Target, a methyltransferase FkbM domain-containing protein: MGLDFFSKVRIFARSWNILKNWYVYPLVYFNLTKKSHVIFETKSGIKLKIRTRTTDLMALTNVWLTREYLDDDFNIEADDVVLDIGGHIGLFALFASQFCKKGKIFCFEPVKENYNILLENLELNAVKNIVPFNLAVYDDSKKVKMYLNDDDAGHSVMLPSSKSIQADSISLKKIFDDNKIEQCDFAKIDCEGSEYSIIDALPPEYLKRINKMAIEYHFADSKPELANNLISKIENAGFHVRKKSHYNDMGFLYARR

Starting design, a 63-residue minibinder: MKKRYVFIVRDKNGKPVDSISLELTEEGEKIIKAFLKLWKKNAPEEIRKKYGLVFKKEGEKDD

The two are predicted to dock like this:
């Protein structure tokens, strides 16, 4: 977390208002606990299991404390159908589940270690509206090689490294078809470079069946043409696109009709 | 070198509601003390009224 002093104070202050056991947050942040896992509990009663000494606390911060996937105009409604692409350990899916209680969240996480924590998080909360899949979302239904990062950079189909695993994949088109999704109200896409292939492979008639998207896109500085092409395709499909941030070769956008 | 500490959370009546055992280096101790100063300075009054925070070496008396 490369935030200045006052930004860190604001994040800790938000933890005081959102978490029952907020005092555990600085212990994890400063690496002062021996525990390999901790469970936060929100004041609304949601339990959030995370791994210490990983990027899990940053994910909790971004989803629950700063709420980076929501914007002023982005609401999750009671009967919404949500796609959580790049579900990680389930923090966004749990966050969304509070709002779309009559709806459904389809959550996709390819990395088995993350997926196992995701399942534990679902069980801790007895959640009924989240449907988890241990699958990568990509341009086709096939096996893909996932390159693993040793630290906080994340895991990617697009960025080769010395470590890899095999993962089964599914296209966004097949997700719609298999789950009989007529309309997706909100799609979160955060998959470390695959976002371009996912959207490029999606037939236009399916893209029209998405109301809102929140996309974390990669290579923002190193390959800006990818982001430009993505934005053009989304705009041509009738979305209004708003960029929120651009730093560290990453960008974030919201798209709504 | 690590030493043993306890972080105690008390309610508004002084009753302990949580206790966390920690094993910290000298630097870890300094980090928690700095956080507590920041918390005392910046936390809203209503949160400070709800919680008393105690950080001490295991076995030390409360102030």
């Amino acid at each position: 977390m490369g935030l200045d002093f006052f930004s860190k104070v604001r994040i800790f202050a938000r933890s005081w208002n959102i978490l029952k056991n907020w005092y555990v947050y600085p212990l994890v942040y400063f690496n002062l606990t021996k525990k390999s896992h901790v469970i936060f509990e929100t004041k609304s009663g949601i339990k959030l299991k995370i791994r210490t000494r990983t990027t899990d606390l940053m994910a909790l911060t971004n989803v629950w404390l700063t709420r980076e996937y929501l914007d002023d105009d982005f609401n999750i409604e009671a009967d919404d159908v949500v796609l959580d692409i790049g579900g990680h350990i389930g923090l966004f899916a749990l966050f969304a589940s509070q709002f779309c209680k009559k709806g459904k969240i389809f959550c996709f996480e390819p990395v088995k270690e993350n997926y196992n924590i995701l399942l534990e998080n679902l069980e801790l909360n007895a959640v009924k509206n989240i449907v988890p899949f241990n699958l990568a979302v990509y341009d086709d239904s096939k096996k893909v090689k996932m390159y693993l990062n040793d630290d906080d950079a994340g895991h990617s189909v697009m960025l080769p490294s010395s470590k890899s695993i095999q993962a089964d994949s599914i296209s966004l088109k097949k997700i719609f078809d298999d789950n009989k999704i007529e309309q997706c109200d909100f799609a979160k896409i955060d998959c470390e470079g695959s976002e371009y292939s996912i959207i490029d492979a999606l037939p236009p008639e399916y893209l029209k069946r998405i109301n809102k998207m929140a996309i974390e896109y990669h290579f923002a500085d190193s390959k800006p043409e990818l982001a430009n092409n993505l934005i053009s395709k989304i705009e041509n499909a009738g979305f209004h696109v708003r960029k929120k941030s651009h730093y560290n070769d990453m960008g974030f956008l919201y798209a709504r009709r | 070198m690590k030493k043993r500490y306890v972080f105690i959370v008390r309610d508004k009546n002084g009753k302990p509601v949580d206790s966390i055992s920690l094993e910290l280096t000298e630097e870890g101790e300094k980090i928690i003390k700095a956080f507590l100063k920041l918390w005392k300075k910046n936390a809203p009054e209503e949160i400070r009224k709800k919680y008393g925070l105690v950080f001490k070496k295991e076995g030390e008396k409360d102030d």

The site on the target is mostly helical and rich in aromatic and aliphatic side chains. Its helices supply Val9, Phe12, Trp16, Asn17, Trp22, Tyr23, Val24, Pro26, Leu27 and Phe30, and its loops add Lys20, Leu32, Thr33 and Lys34. All structures and outcomes here are computed predictions, untested by experiment.

## Round 1: W39R

The starting design has no reliable placement on the target, so its contacts are unknown. What happens if Trp39, in the binder's first helix, becomes a charged arginine?

Prediction: The variant ranks worse. It also lacks a reliable placement, so contacts cannot explain the result.

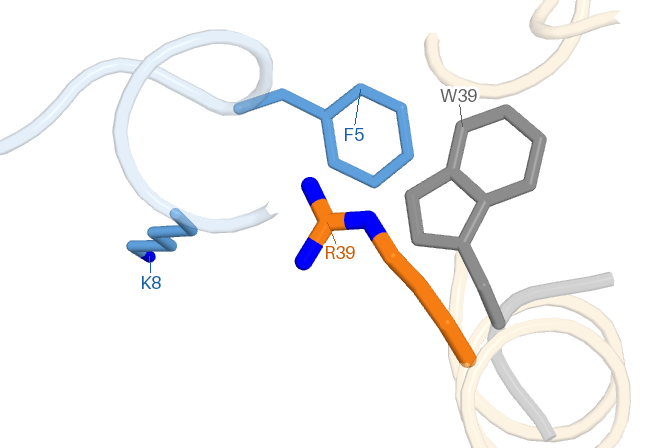
W39R with target Phe5 and Lys8, showing the old side chain in gray, the new one in orange and target residues in blue. Dashes in these pictures mark polar contacts in a single prediction; the description keeps to bonds found in a majority of the models.

## Round 2: F35W+P44T+Y51M

Binder Phe35 sits in the first helix, and Pro44 and Tyr51 in loops, all without known contacts. How do tryptophan, threonine and methionine fare in their places?

Prediction: The combination is expected to hurt. Its position on the target remains uncertain, leaving the cause unclear.

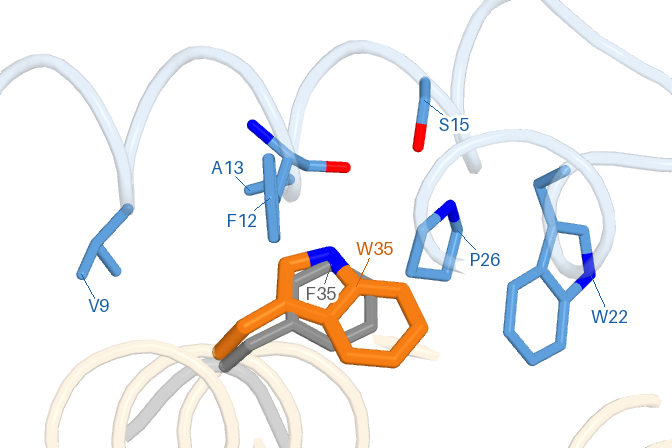
F35W with target Phe12, Trp22 and Pro26.

## Round 3: F35Y+K41E

What if binder Phe35 gains a hydroxyl while Lys41, in the same helix, reverses its charge?

Prediction: This is a far better predicted binder and becomes the best design so far. Tyr35 nestles against target Phe12, Trp22 and Pro26 and hydrogen-bonds to Trp16, while Glu41 makes no lasting contact. The tyrosine plausibly anchors the helix, though the two edits are not tested separately.

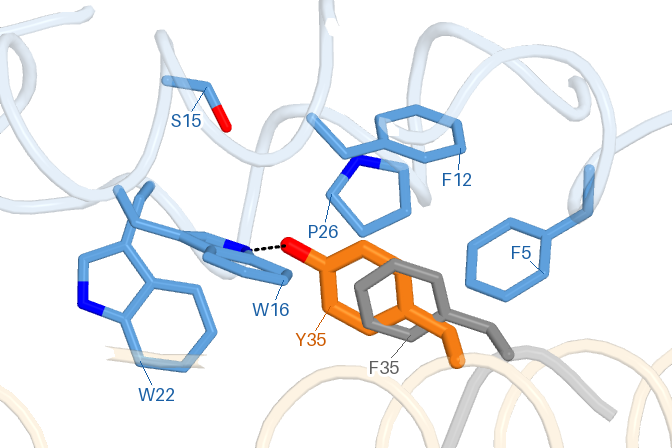
F35Y with target Phe12, Trp16, Trp22 and Pro26.

## Round 4: W39Y

Binder Trp39 now rests against target Trp16 and Trp22. How does tyrosine, a smaller aromatic, compare?

Prediction: The edit is predicted to be strongly deleterious, and the binder loses its defined placement. In this design, at least, the broad indole ring may be needed to hold the helix against the target.

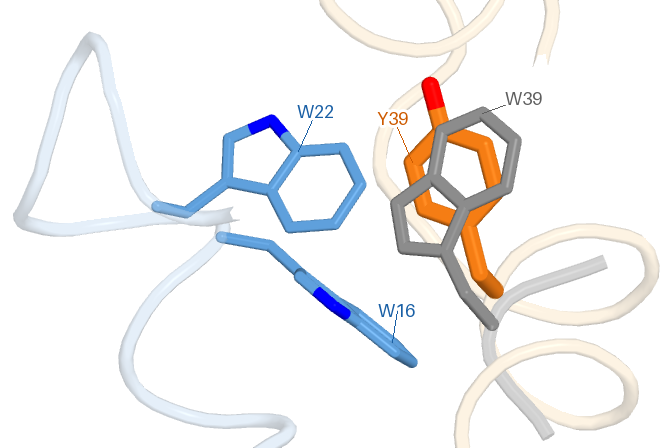
W39Y with target Trp16 and Trp22.

## Round 5: I20W

Ile20, on the binder's second strand, touches target Tyr23 and Leu27. What does tryptophan do here?

Prediction: It ranks far worse. Trp20 keeps target Leu27 and reaches Val24, Thr33 and Lys35, but gives up Tyr23. A compact fit beside Tyr23 seems to matter more than a longer reach.

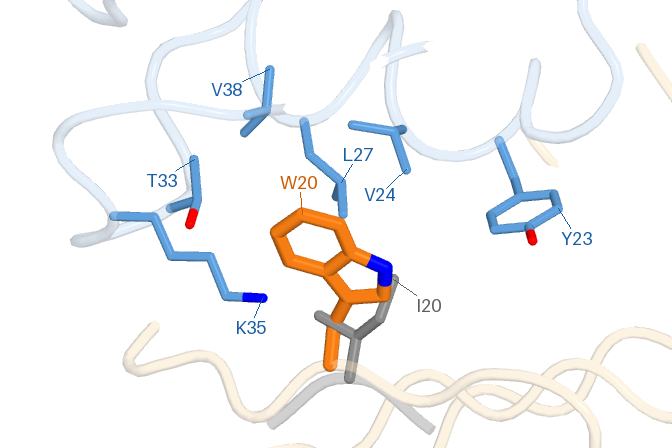
I20W with target Tyr23, Val24, Leu27, Thr33 and Lys35.

## Round 6: L38F

Leu38, in the binder's first helix, contacts target Val9. Does an aromatic ring help or hurt?

Prediction: It is expected to help greatly, and the edit is carried forward. Phe38 touches both Val9 and Trp16 of the target, and binder Ile31 gains contact with target Leu32. The larger ring probably fills hydrophobic space that leucine leaves open.

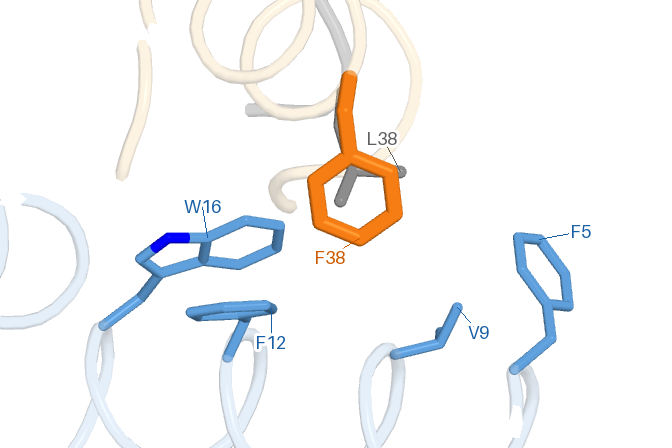
L38F with target Val9, Phe12 and Trp16.

## Round 7: I31K+I32P

In the same helix, Ile31 meets target Phe30 and Leu32, while Ile32 meets target Leu27 and Leu32. What follows from substituting lysine and proline?

Prediction: The result is a much poorer predicted binder. Lys31 retains only Phe30, Pro32 retains only Leu32, and binder Phe7 loses target Tyr23. Likely causes are a charge on a greasy patch and proline's disruption of helical hydrogen bonds.

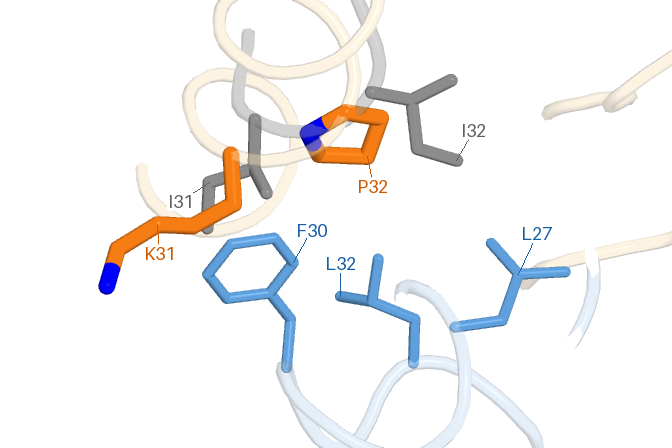
I31K+I32P with target Leu27, Phe30 and Leu32.

## Round 8: D18F+I31L+F38L

Binder Asp18, on the second strand, touches and hydrogen-bonds to target Tyr23. Ile31 contacts target Phe30 and Leu32, and Phe38 contacts target Val9 and Trp16. How do a phenylalanine and two leucines compare?

Prediction: They rank far worse, with no dependable binding geometry. Undoing the edit of round 6 probably contributes, as may removing the hydrogen-bonding carboxylate of Asp18.

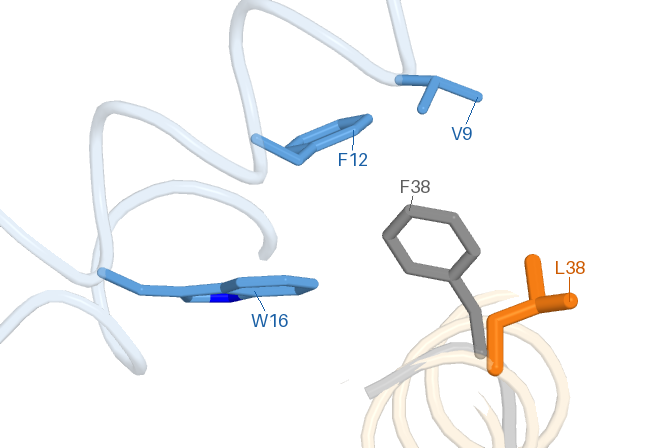
F38L with target Val9, Phe12 and Trp16.

## Round 9: F7H+E23N+F38Y

On the binder's strands, Phe7 leans on target Tyr23 and Glu23 forms a salt bridge with target Lys34. What if they become histidine and asparagine while Phe38, beside target Val9 and Trp16, gains a hydroxyl?

Prediction: The set is predicted to be highly deleterious, and the binder can no longer be placed reliably. More polar rings may suit these hydrophobic contacts poorly, and neutral asparagine cannot form a salt bridge.

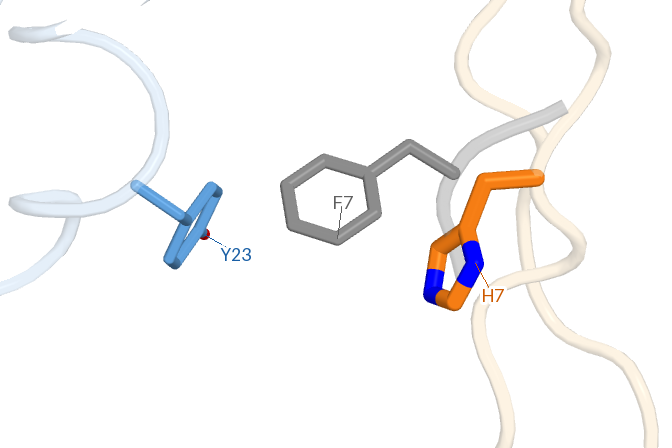
F7H with target Tyr23.

## Round 10: E23S+I32S

Binder Glu23 pairs with target Lys34, and Ile32 lies against target Leu27 and Leu32. What is the effect of serine at both positions?

Prediction: The pair is expected to hurt badly. Ser23 has no stable contact, Ser32 only grazes target Leu32, and binder Phe7 parts from target Tyr23. Serine appears too short to do either job.

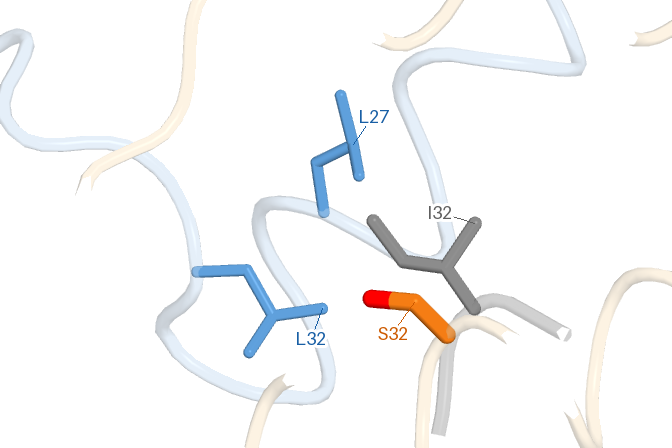
I32S with target Leu27 and Leu32.

## Round 11: N13D+I31L+Y35F

Binder Asn13 is a loop residue without steady contacts, Ile31 touches target Phe30 and Leu32, and Tyr35 hydrogen-bonds to target Trp16 while touching Phe12, Trp22 and Pro26. How do three conservative swaps fare?

Prediction: Together they rank far worse. Phe35 keeps the ring contacts without the hydrogen bond, Leu31 loses target Leu32, and Asp13 stays unengaged. Alongside round 3, this suggests that the hydroxyl matters, although the other edits may share the blame.

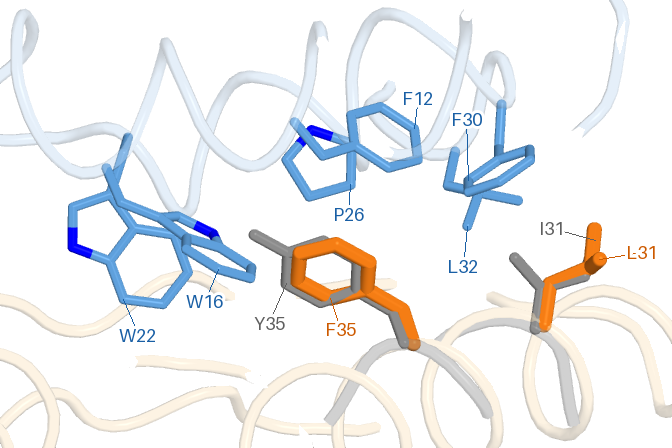
Y35F+I31L with target Phe12, Trp16, Trp22, Pro26, Phe30 and Leu32.

## Round 12: A43Y

Ala43, in the loop after the binder's first helix, touches target Trp16. What happens with tyrosine there?

Prediction: The variant is a far poorer predicted binder, with no settled position on the target. There may be little room beside Trp16 for more than a methyl group.

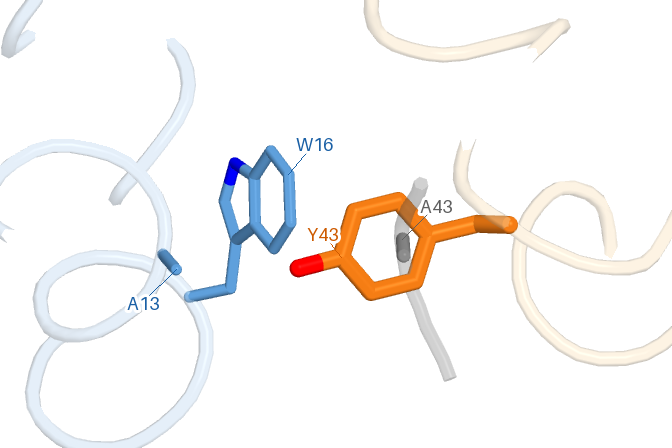
A43Y with target Ala13 and Trp16.

## Round 13: I20N+I31K+W39F

Binder Ile20 contacts target Tyr23 and Leu27, Ile31 contacts target Phe30 and Leu32, and Trp39 contacts target Trp16 and Trp22. How do asparagine, lysine and phenylalanine compare?

Prediction: These edits are expected to hurt severely, and the modelled complex becomes uncertain. Two polar side chains on a hydrophobic face are a plausible cause, and the smaller ring's share is unknown.

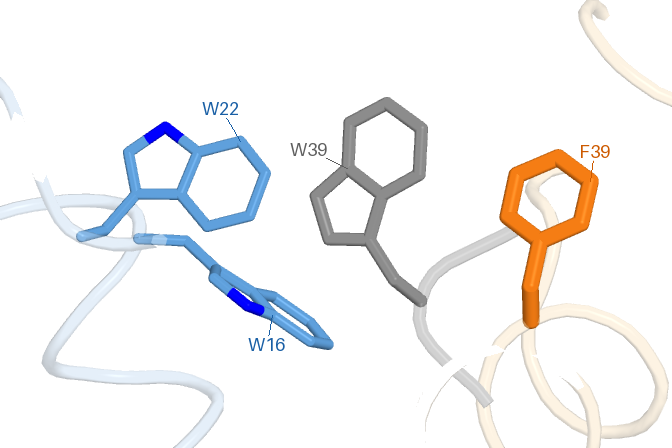
W39F with target Trp16 and Trp22.

## Round 14: K2Y+P44V+I47N

Binder Lys2 sits in a loop near the like charge of target Lys34. Loop residue Pro44 and second-helix Ile47 both touch target Trp16. What is the net effect of tyrosine, valine and asparagine?

Prediction: The design ranks much worse. Tyr2 finds no steady partner, while Val44 and Asn47 leave Trp16 and merely brush target Asn17. The lost packing probably outweighs any relief from charge repulsion.

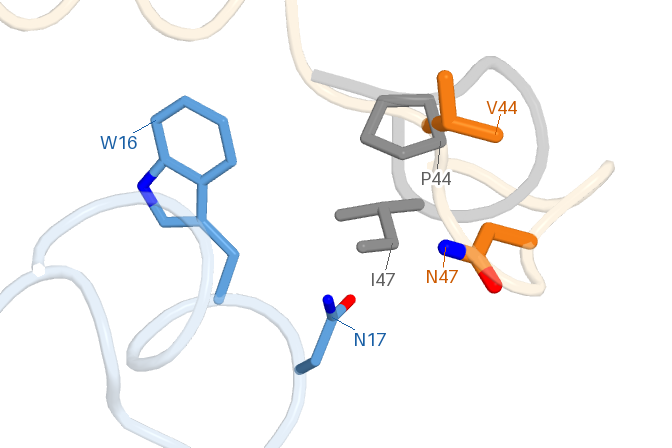
I47N+P44V with target Trp16 and Asn17.

## Round 15: K12E+I32M+W39Y

Binder Lys12, in a loop, has no steady contact. Ile32 touches target Leu27 and Leu32, and Trp39 touches target Trp16 and Trp22. What do glutamate, methionine and tyrosine bring?

Prediction: The combination is predicted to be beneficial and becomes the best design so far. Met32 and Tyr39 keep their predecessors' partners, Glu12 stays unengaged, and binder Ile31 loses target Leu32. These contacts do not explain the gain. W39Y ranks far worse in round 4, so its effect seems to depend on context, perhaps on Phe38 or Met32.

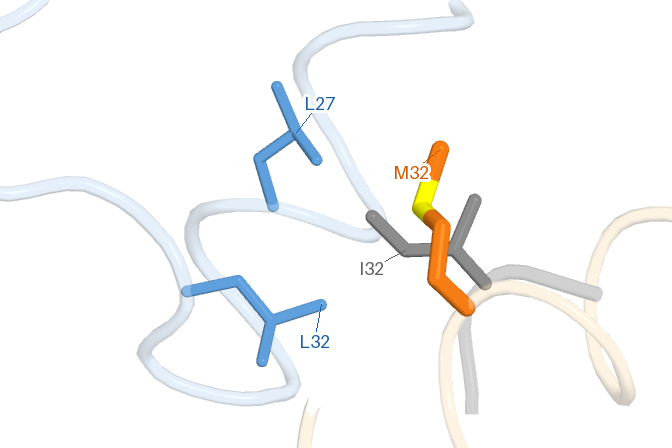
I32M with target Leu27 and Leu32.

## Round 16: L22Y

Leu22, on the binder's second strand, rests on target Leu27. Does tyrosine help or hurt?

Prediction: It is expected to hurt considerably. Tyr22 still touches Leu27, so the contacts offer no clear reason, though a bulkier ring with a polar tip may fit less well.

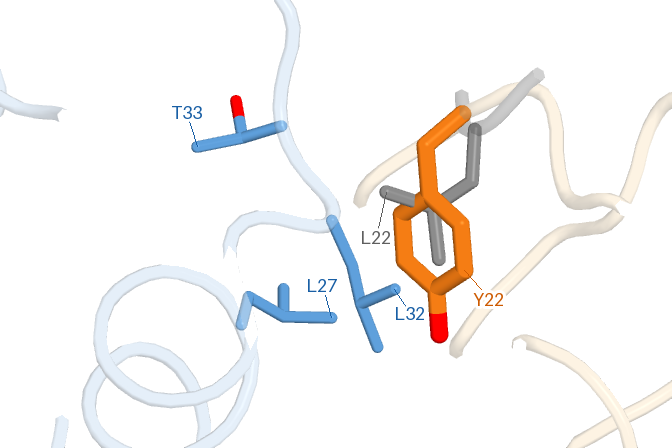
L22Y with target Leu27, Leu32 and Thr33.

## Round 17: A43L

What if binder Ala43, still against target Trp16, becomes leucine?

Prediction: The edit ranks far worse, and the binder's placement becomes unreliable. Since leucine and tyrosine fare alike here, size is the likely obstacle.

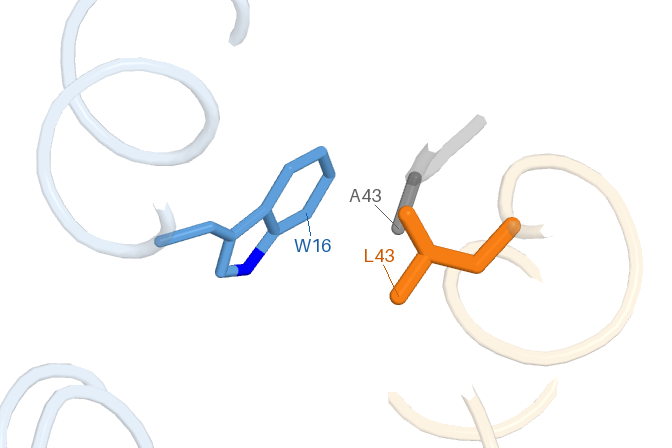
A43L with target Trp16.

## What the predictions favor

The best design overall comes from round 15. It carries K12E+I32M+F35Y+L38F+W39Y+K41E, ranks far better than the start and has a confidently modelled interface.

Final sequence: MKKRYVFIVRDENGKPVDSISLELTEEGEKIMKAYLKFYKENAPEEIRKKYGLVFKKEGEKDD

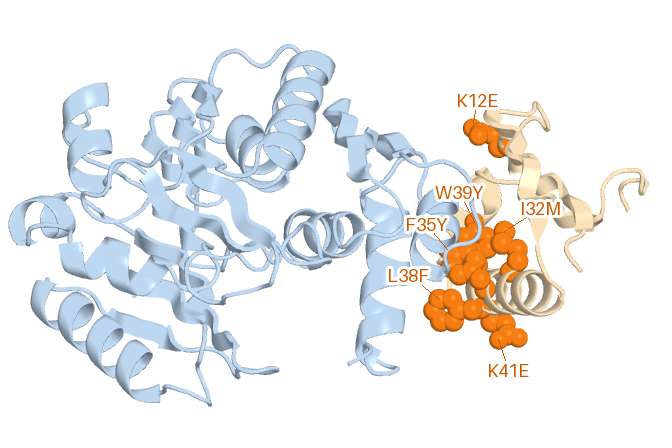
The final complex, with the target in pale blue, the binder in pale orange and side chains that differ from the start as orange spheres.

The predictions favor a binder that surrounds target Trp16 with aromatic rings from its first helix. Tyr35 hydrogen-bonds to it and packs against target Phe12 and Pro26. Phe38, the only gain traced to a single edit, covers target Val9, Phe12 and Trp16. Position 39 spans target Trp16 and Trp22 with tryptophan or, in the final context, tyrosine. Binder Asn42, Ala43, Pro44 and Ile47 also line Trp16, while Tyr51 and Leu53 meet target Trp22.

A second patch favors mostly nonpolar side chains. Binder Phe7, Val9 and Ile20 gather around target Tyr23, with a hydrogen bond from Asp18. Binder Ile20, Leu22, Leu24, Ile31 and Met32 together cover target Leu27, Phe30 and Leu32, and the acidic Glu23 pairs with target Lys34.

Single edits argue against large aromatics at binder positions 20 and 22 and against bulk at 43. Combined edits suggest, less directly, avoiding polar residues at 7, 20, 31, 32, 38 and 47, proline at 32, and the loss of the Tyr35 hydroxyl or the Glu23 charge.